# Mutating a minibinder against a SnoaL-like protein

The starting design is a 92-residue minibinder that rests its third and fourth helices against strands and loops of a SnoaL-like domain-containing protein from Sphingomonadaceae.

Target: MATAPQSTGIDRAISADDRWKLHDLVSEHWARVDRISSGCASEFYEADATMRIGALVRDGQTSISEYFADRRNQEDESGRRTRHAISGLVVSATDADACALRFLAVVHAGTGDLPFSSGPPATIADFTATCRRQCDGRWLITDIHAAVIFVGPGAASHAK

Starting design: SEAEKLRAMGLPPENVERVLREGEEAVKEGKKYLTKEELALVIYFYGELKLAWENLKKAKTEKRRKEFRENIKKYKNLLSKALAIYEAKKAQ

Here is the predicted structure of the unmutated complex.
């Protein structure tokens, strides 16, 4: 049975359906982190994925899940809540089943009773990520990196 | 050894540890002297330096160790500058 090569000569092709799935992945990931949606954002990571936020490094989905759980526990104790305003998502094919993402995050944080007083962002970060398509057609993150560009009052300390 | 590599970069381990101790004090006491914006930078640079320092000890590959050594250099310099402002204001 002969099949046409899917990625021969077309390194940057990402289908429209794939682009929507990747937009949904990014949106739902941050919705879970921000407690807009239930569930853990770690579900969007491959088993061997790496997460980096400045000098914070988590290797593997288990370690990433622990980070999100610890973050949630600290929020429960302090009353801190965040919103990640995501924009400028660009998707680039890197292989038949792999892509790179980049996007901007503007992060607002507050502590205490809602509604929080408005203020400058807690951080602004340039995100890059890589993702791989699974056999069932879902996309998972293989690597994600936040380069923090702006720091304001209310930024999280990752040193504990 | 990692200590030798750090010294070759101008980062004697004892100096990094001293800056971390000074940073910890400034995180605890900085609101007495610093603006909210200055304090936010102290907290951020201290956190980044401390994490890079801890992660260097845990790193499993030379690629990771190089990345953490570069972060240590960057954030030690940034924290030292923020601490100079803190010390100047504290001395007033």
């Amino acid at each position: 049975m002969a099949t046409a090569p899917q990625s021969t000569g077309i390194d940057r092709a990402i289908s429209a359906d794939d682009r929507w799935k990747l937009h949904d992945l990014v949106s739902e990931h941050w919705a879970r982190v921000d407690r807009i949606s239930s569930g853990c954002a770690s579900e969007f990571y491959e088993a061997d994925a790496t997460m980096r936020i400045g000098a914070l490094v988590r290797d593997g989905q288990t370690s990433i899940s622990e980070y999100f759980a610890d973050r949630r526990n600290q929020e429960d104790e302090s009353g801190r809540r965040t919103r990640h305003a995501i924009s400028g998502l660009v998707v680039s094919a890197t292989d038949a089943d792999a892509c790179a993402l980049r996007f901007l995050a503007v992060v607002h944080a507050g502590t205490g009773d809602l509604p929080f007083s408005s203020g400058p962002p807690a951080t602004i970060a340039d995100f890059t990520a890589t993702c791989r398509r699974q056999c069932d057609g879902r996309w998972l993150i293989t690597d994600i990196h936040a380069a923090v560009i702006f720091v304001g009052p209310g930024a999280a300390s990752h040193a504990k | 050894s990692e200590a030798e590599k750090l010294r070759a970069m101008g980062l004697p381990p004892e100096n990094v540890e001293r800056v971390l101790r000074e940073g910890e004090e400034a995180v605890k006491e900085g609101k007495k002297y610093l603006t909210k914006e200055e304090l936010a930078l102290v907290i951020y640079f201290y956190g980044e330096l401390k994490l890079a320092w801890e992660n260097l000890k845990k790193a499993k590959t030379e690629k990771r160790r190089k990345e953490f050594r570069e972060n240590i250099k960057k954030y030690k310099n940034l924290l030292s500058k923020a601490l100079a402002i803190y010390e100047a204001k504290k001395a007033q």

On binder helix 3, Tyr44 lies against target Val148 and Val151, Lys50 against target Ala159, and Leu51 against target Ala55, Leu56, His158 and Ala159. Binder Glu48 and Asn55 hydrogen-bond to the backbone of target Ala55. From helix 4, Arg64 and Glu67 form salt bridges with target Asp59 and Arg52 respectively, while Phe68 covers target Val57.

Every structure here is computed, and every binding outcome is deduced from those models without measurement. Each trial mutates the incumbent, the best binder so far, and is compared with it.

## Trial 1: Leu51 to Thr

Computed binding goes up, and Thr51 is carried forward. The shorter, more polar side chain keeps target Ala55 but gives up Leu56, His158 and Ala159. The contacts alone don't explain the gain.

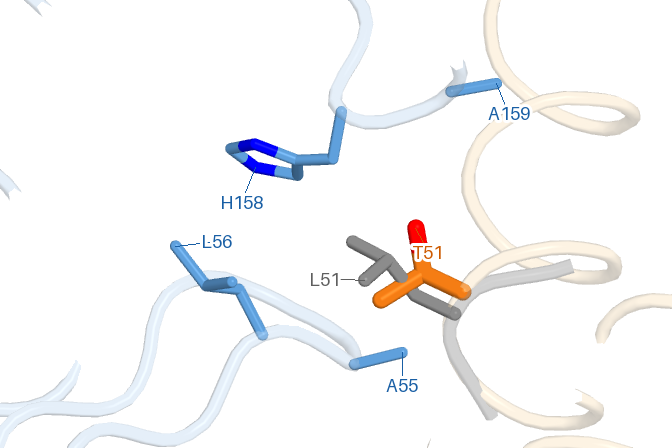
Leu51 to Thr beside target Ala55, Leu56, His158 and Ala159, with the old side chain gray, the new one orange and the target blue. Here and below, any dashes link polar atoms that lie close in one sampled model; a bond that most other predictions lack is treated as absent in the text.

## Trial 2: Thr51 to Ala

The variant underperforms in silico, so Thr51 stays. Alanine touches target His158 instead of Ala55, suggesting that a lone methyl group is too small to maintain the Ala55 contact.

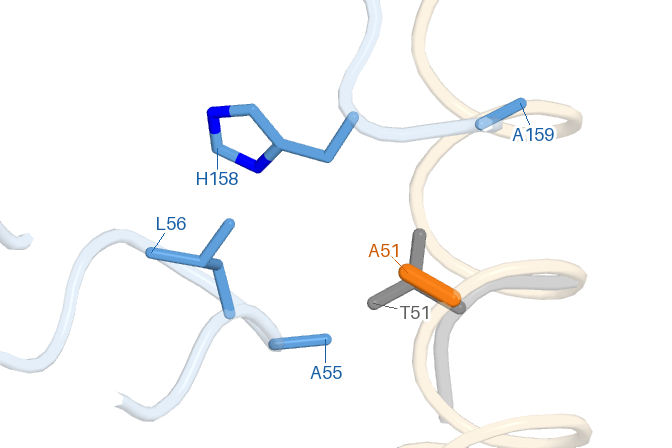
Thr51 to Ala near target Ala55, Leu56, His158 and Ala159.

## Trial 3: Leu41 to Phe, Tyr44 to His, Arg64 to Gln

Computed binding drops sharply, with no reliable pose. In the incumbent, Leu41 grazes target Val151, Tyr44 covers target Val148 and Val151, and Arg64 pairs with target Asp59. Histidine offers less nonpolar surface and glutamine has no charge, but the effects can't be separated.

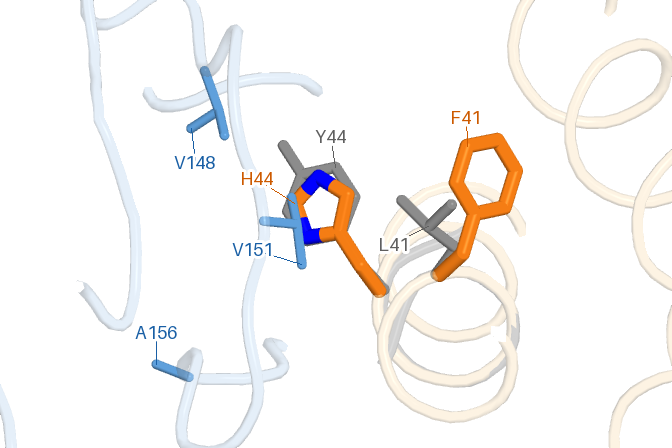
Tyr44 to His and Leu41 to Phe, overlaid on the incumbent's pose near target Val148, Val151 and Ala156.

## Trial 4: Ala40 to Phe, Glu48 to Arg, Arg64 to Lys

This set underperforms badly in silico and cannot be placed with confidence. Phenylalanine may crowd target Gly152 and Pro153, where binder Ala40 sits. Arginine reverses the charge of the group bonded to the backbone of target Ala55, and lysine alters the partner of target Asp59. Any could contribute.

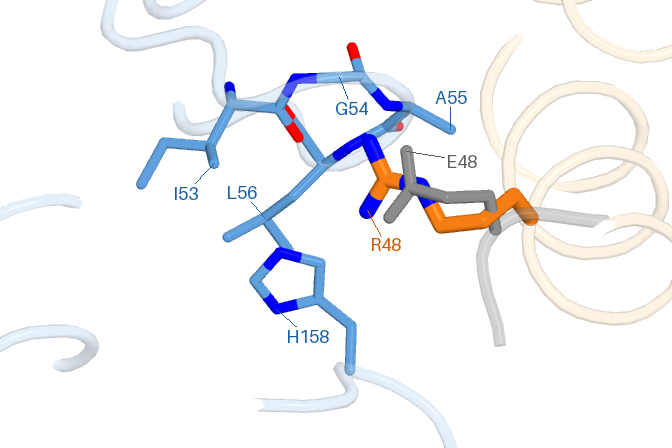
Glu48 to Arg, overlaid on the incumbent's pose near target Gly54, Ala55 and Leu56.

## Trial 5: Pro12 to Ser, Thr51 to Leu, Ala88 to Glu

Computed binding is essentially unchanged, and the incumbent stands. Leucine adds target Leu56 to the Ala55 contact, while binder Asn71 loses its hold on that alanine. Binder positions 12 and 88 have no lasting target contact before or after, though indirect effects are possible.

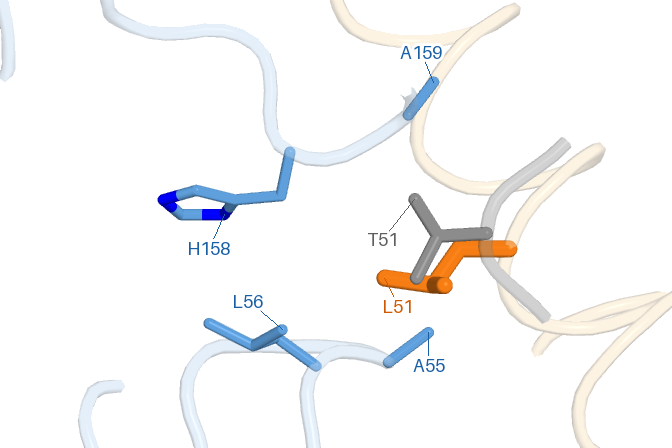
Thr51 to Leu beside target Ala55, Leu56, His158 and Ala159.

## Trial 6: Lys36 to Tyr, Ala40 to Ile, Gly47 to Phe

The variant is predicted to bind much more weakly, and its placement is uncertain. Lys36 skims target Pro153, Ala40 rests on target Gly152 and Pro153, and Gly47 brushes target Ser157 and Ala159. All three replacements add bulk near the target, so crowding is plausible.

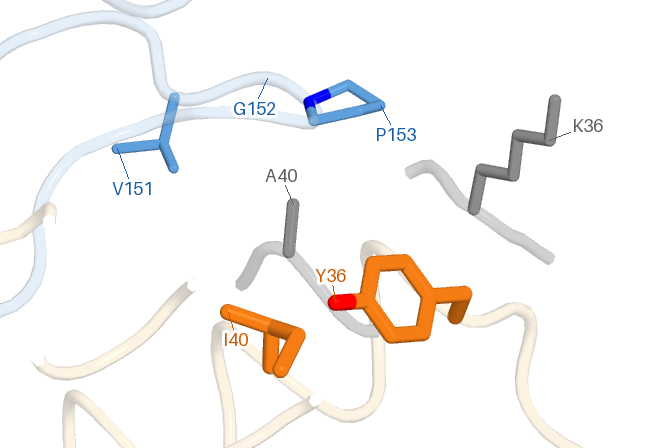
Ala40 to Ile and Lys36 to Tyr, overlaid on the incumbent's pose near target Val151, Gly152 and Pro153.

## Trial 7: Ala40 to Ser

This mutation is predicted to weaken binding and is dropped. Serine keeps target Gly152 but loses Pro153. A hydroxyl probably suits the nonpolar proline ring less well than alanine's methyl does.

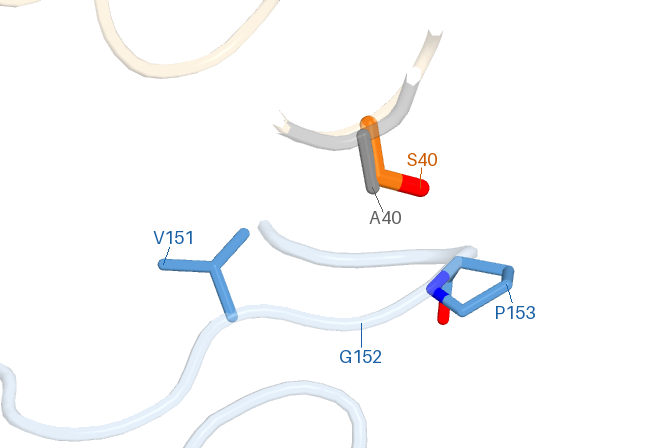
Ala40 to Ser beside target Val151, Gly152 and Pro153.

## Trial 8: Glu37 to Gln, Phe45 to Tyr, Ala52 to Tyr

The variant outperforms in silico, and all three mutations join the incumbent. Glu37 had no stable contact, whereas Gln37, whose amide can donate as well as accept, hydrogen-bonds to the backbone of target Val151. Binder Tyr52 lies against target Ala55, which alanine only grazed. Neither residue at binder position 45 steadily touches the target.

Meanwhile, binder Phe68 and Asn71 lose their packing on target Val57 and Ala55 respectively. This trial alone can't apportion the credit.

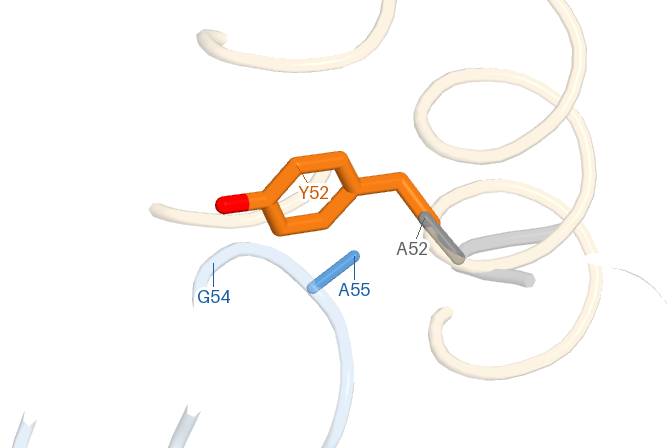
Ala52 to Tyr beside target Gly54 and Ala55.

## Trial 9: Arg64 to Lys

Computed binding falls steeply, so Arg64 stays. Lysine keeps the positive charge, yet the salt bridge to target Asp59 fades to a marginal contact. Arginine's longer reach and broad guanidinium group probably matter here.

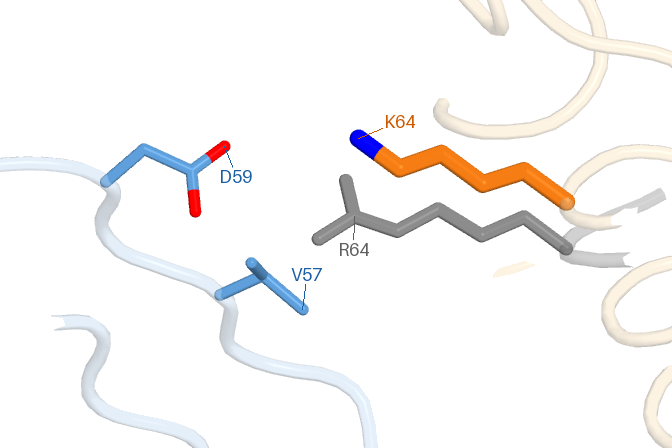
Arg64 to Lys near target Val57 and Asp59.

## Trial 10: Gln37 to Leu, Leu41 to Tyr, Glu67 to Gln

Together these are predicted to weaken binding severely, leaving no dependable pose. Leucine can't make Gln37's hydrogen bond to target Val151, tyrosine adds bulk beside that valine, and neutral glutamine can't form a salt bridge with target Arg52. Their individual costs are unknown.

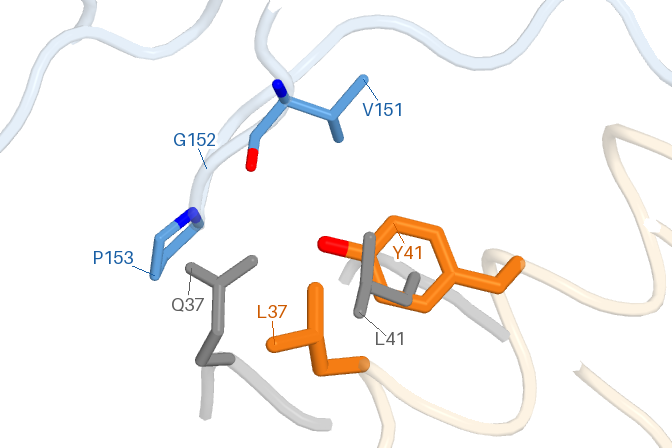
Gln37 to Leu and Leu41 to Tyr, overlaid on the incumbent's pose near target Val151, Gly152 and Pro153.

## Trial 11: Glu48 to Pro

Computed binding goes far down, and no convincing complex emerges. Glu48 both touches target Ala55 and hydrogen-bonds to its backbone. Proline can't supply that side-chain bond and may also kink helix 3.

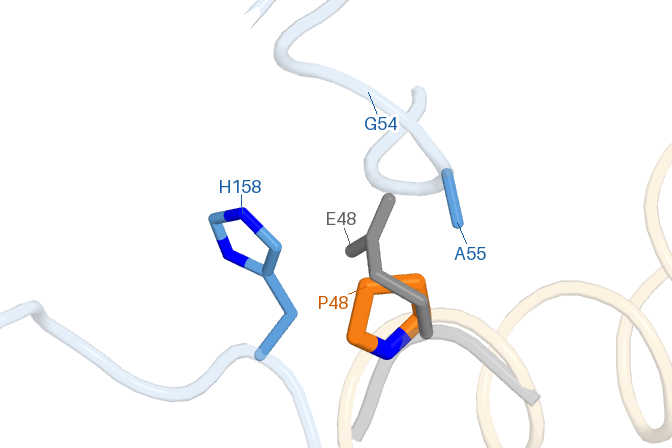
Glu48 to Pro, overlaid on the incumbent's pose near target Gly54, Ala55 and His158.

## Trial 12: Tyr52 to Ala

The reversion is predicted to bind more weakly, so Tyr52 stays. Alanine hardly reaches target Ala55. Binder Phe68 regains target Val57, but binder Glu67 loses its salt bridge to target Arg52. This isolates a benefit from the tyrosine, perhaps through both packing and how it seats the binder.

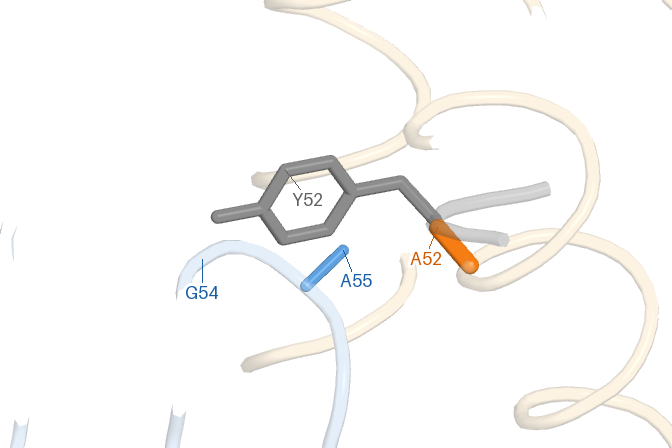
Tyr52 to Ala beside target Gly54 and Ala55.

## Trial 13: Thr51 to Leu

Leucine is predicted to strengthen binding and enters the incumbent. It extends the contact from target Ala55 to Leu56 and His158. Binder Leu41 now packs against target Val151, and binder Tyr52 hydrogen-bonds to the backbone of target Gly54. Binder Ala40 and Tyr46 loosen from target Gly152 and Ala159 respectively.

Threonine was favored in trial 1, and leucine brought no net gain in trial 5. The preference apparently depends on context, possibly on the neighboring Tyr52.

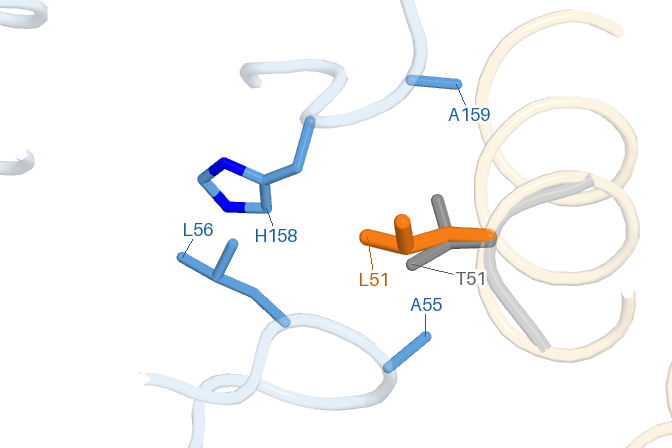
Thr51 to Leu near target Ala55, Leu56, His158 and Ala159.

## Trial 14: Glu48 to Leu

This variant is predicted to bind far more weakly. The hydrogen bond to target Ala55 disappears, and the binder adopts a different pose, with Leu48 against target Cys40. Since leucine suits helices, the likelier problem is the missing polar anchor.

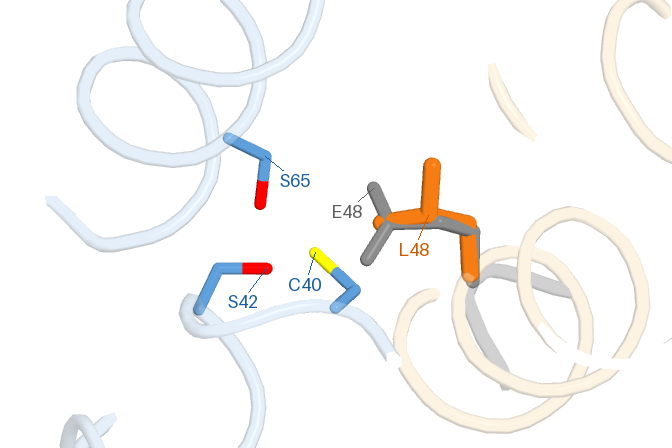
Glu48 to Leu, with the old binder overlaid on the new pose near target Cys40, Ser42 and Ser65.

## Trial 15: Ala40 to Leu, Tyr52 to Phe, Phe68 to Arg

Computed binding plunges, and the pose is unresolved. Leucine enlarges a residue that skirts target Val151, Gly152 and Pro153. Phenylalanine lacks the hydroxyl that presumably bonds to target Gly54, and Arg68 would put positive charge near target Arg52. No single cause is isolated.

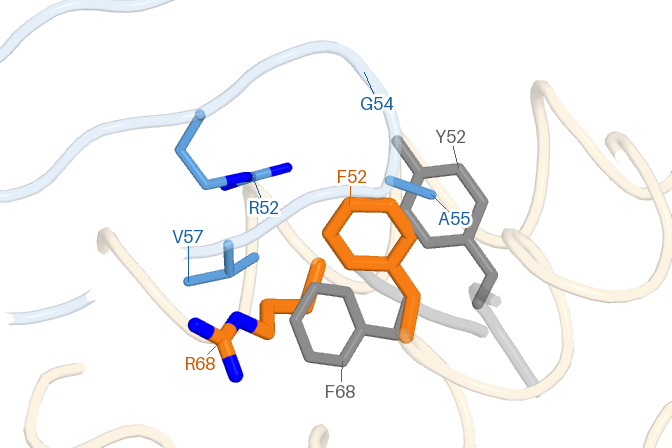
Tyr52 to Phe and Phe68 to Arg, overlaid on the incumbent's pose near target Arg52, Gly54, Ala55 and Val57.

## Trial 16: Phe68 to Ile

Isoleucine underperforms heavily in silico, with no trustworthy pose, so Phe68 stays. The ring only grazes target Arg52 and Val57, which doesn't explain so large a loss. It may support the binder's own helix packing.

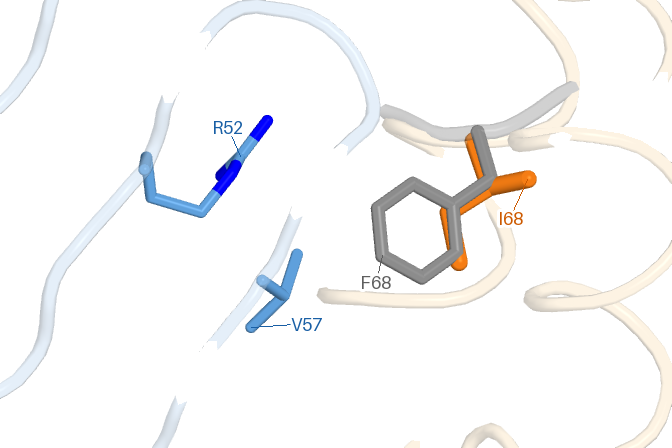
Phe68 to Ile, overlaid on the incumbent's pose near target Arg52 and Val57.

## What the target wants from a binder

The best design comes from trial 13. It has a confidently modelled interface and is predicted to bind far more tightly than the start. Its net mutations are Glu37 to Gln, Phe45 to Tyr and Ala52 to Tyr.

Final design: SEAEKLRAMGLPPENVERVLREGEEAVKEGKKYLTKQELALVIYYYGELKLYWENLKKAKTEKRRKEFRENIKKYKNLLSKALAIYEAKKAQ

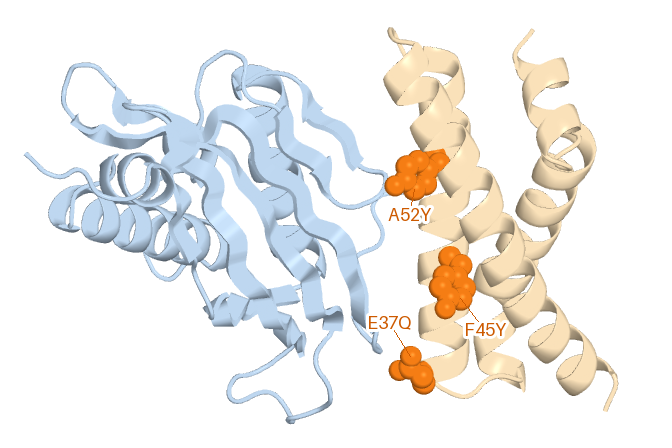
The final complex, with the target pale blue, the binder pale orange and side chains that differ from the start as orange spheres.

The predictions favor polar side chains that engage the target's backbone: binder Glu48 and Asn55 at target Ala55, Tyr52 at target Gly54, and Gln37 at target Val151. Nonpolar packing surrounds these bonds, with binder Leu41 and Tyr44 on the target's valines, Lys50's chain on target Ala159, and Leu51, in this background, on target Ala55, Leu56 and His158. Helix 4 supplies complementary charges, Arg64 for target Asp59 and Glu67 for target Arg52.

Single mutations give the firmest support to Ala40, Glu48, Tyr52, Arg64 and Phe68 in the binder. The models argue against serine at 40, proline or leucine at 48, alanine at 51 or 52, lysine at 64 and isoleucine at 68. Bulky residues at 40 or 41 also look risky, though they were only tried alongside other mutations.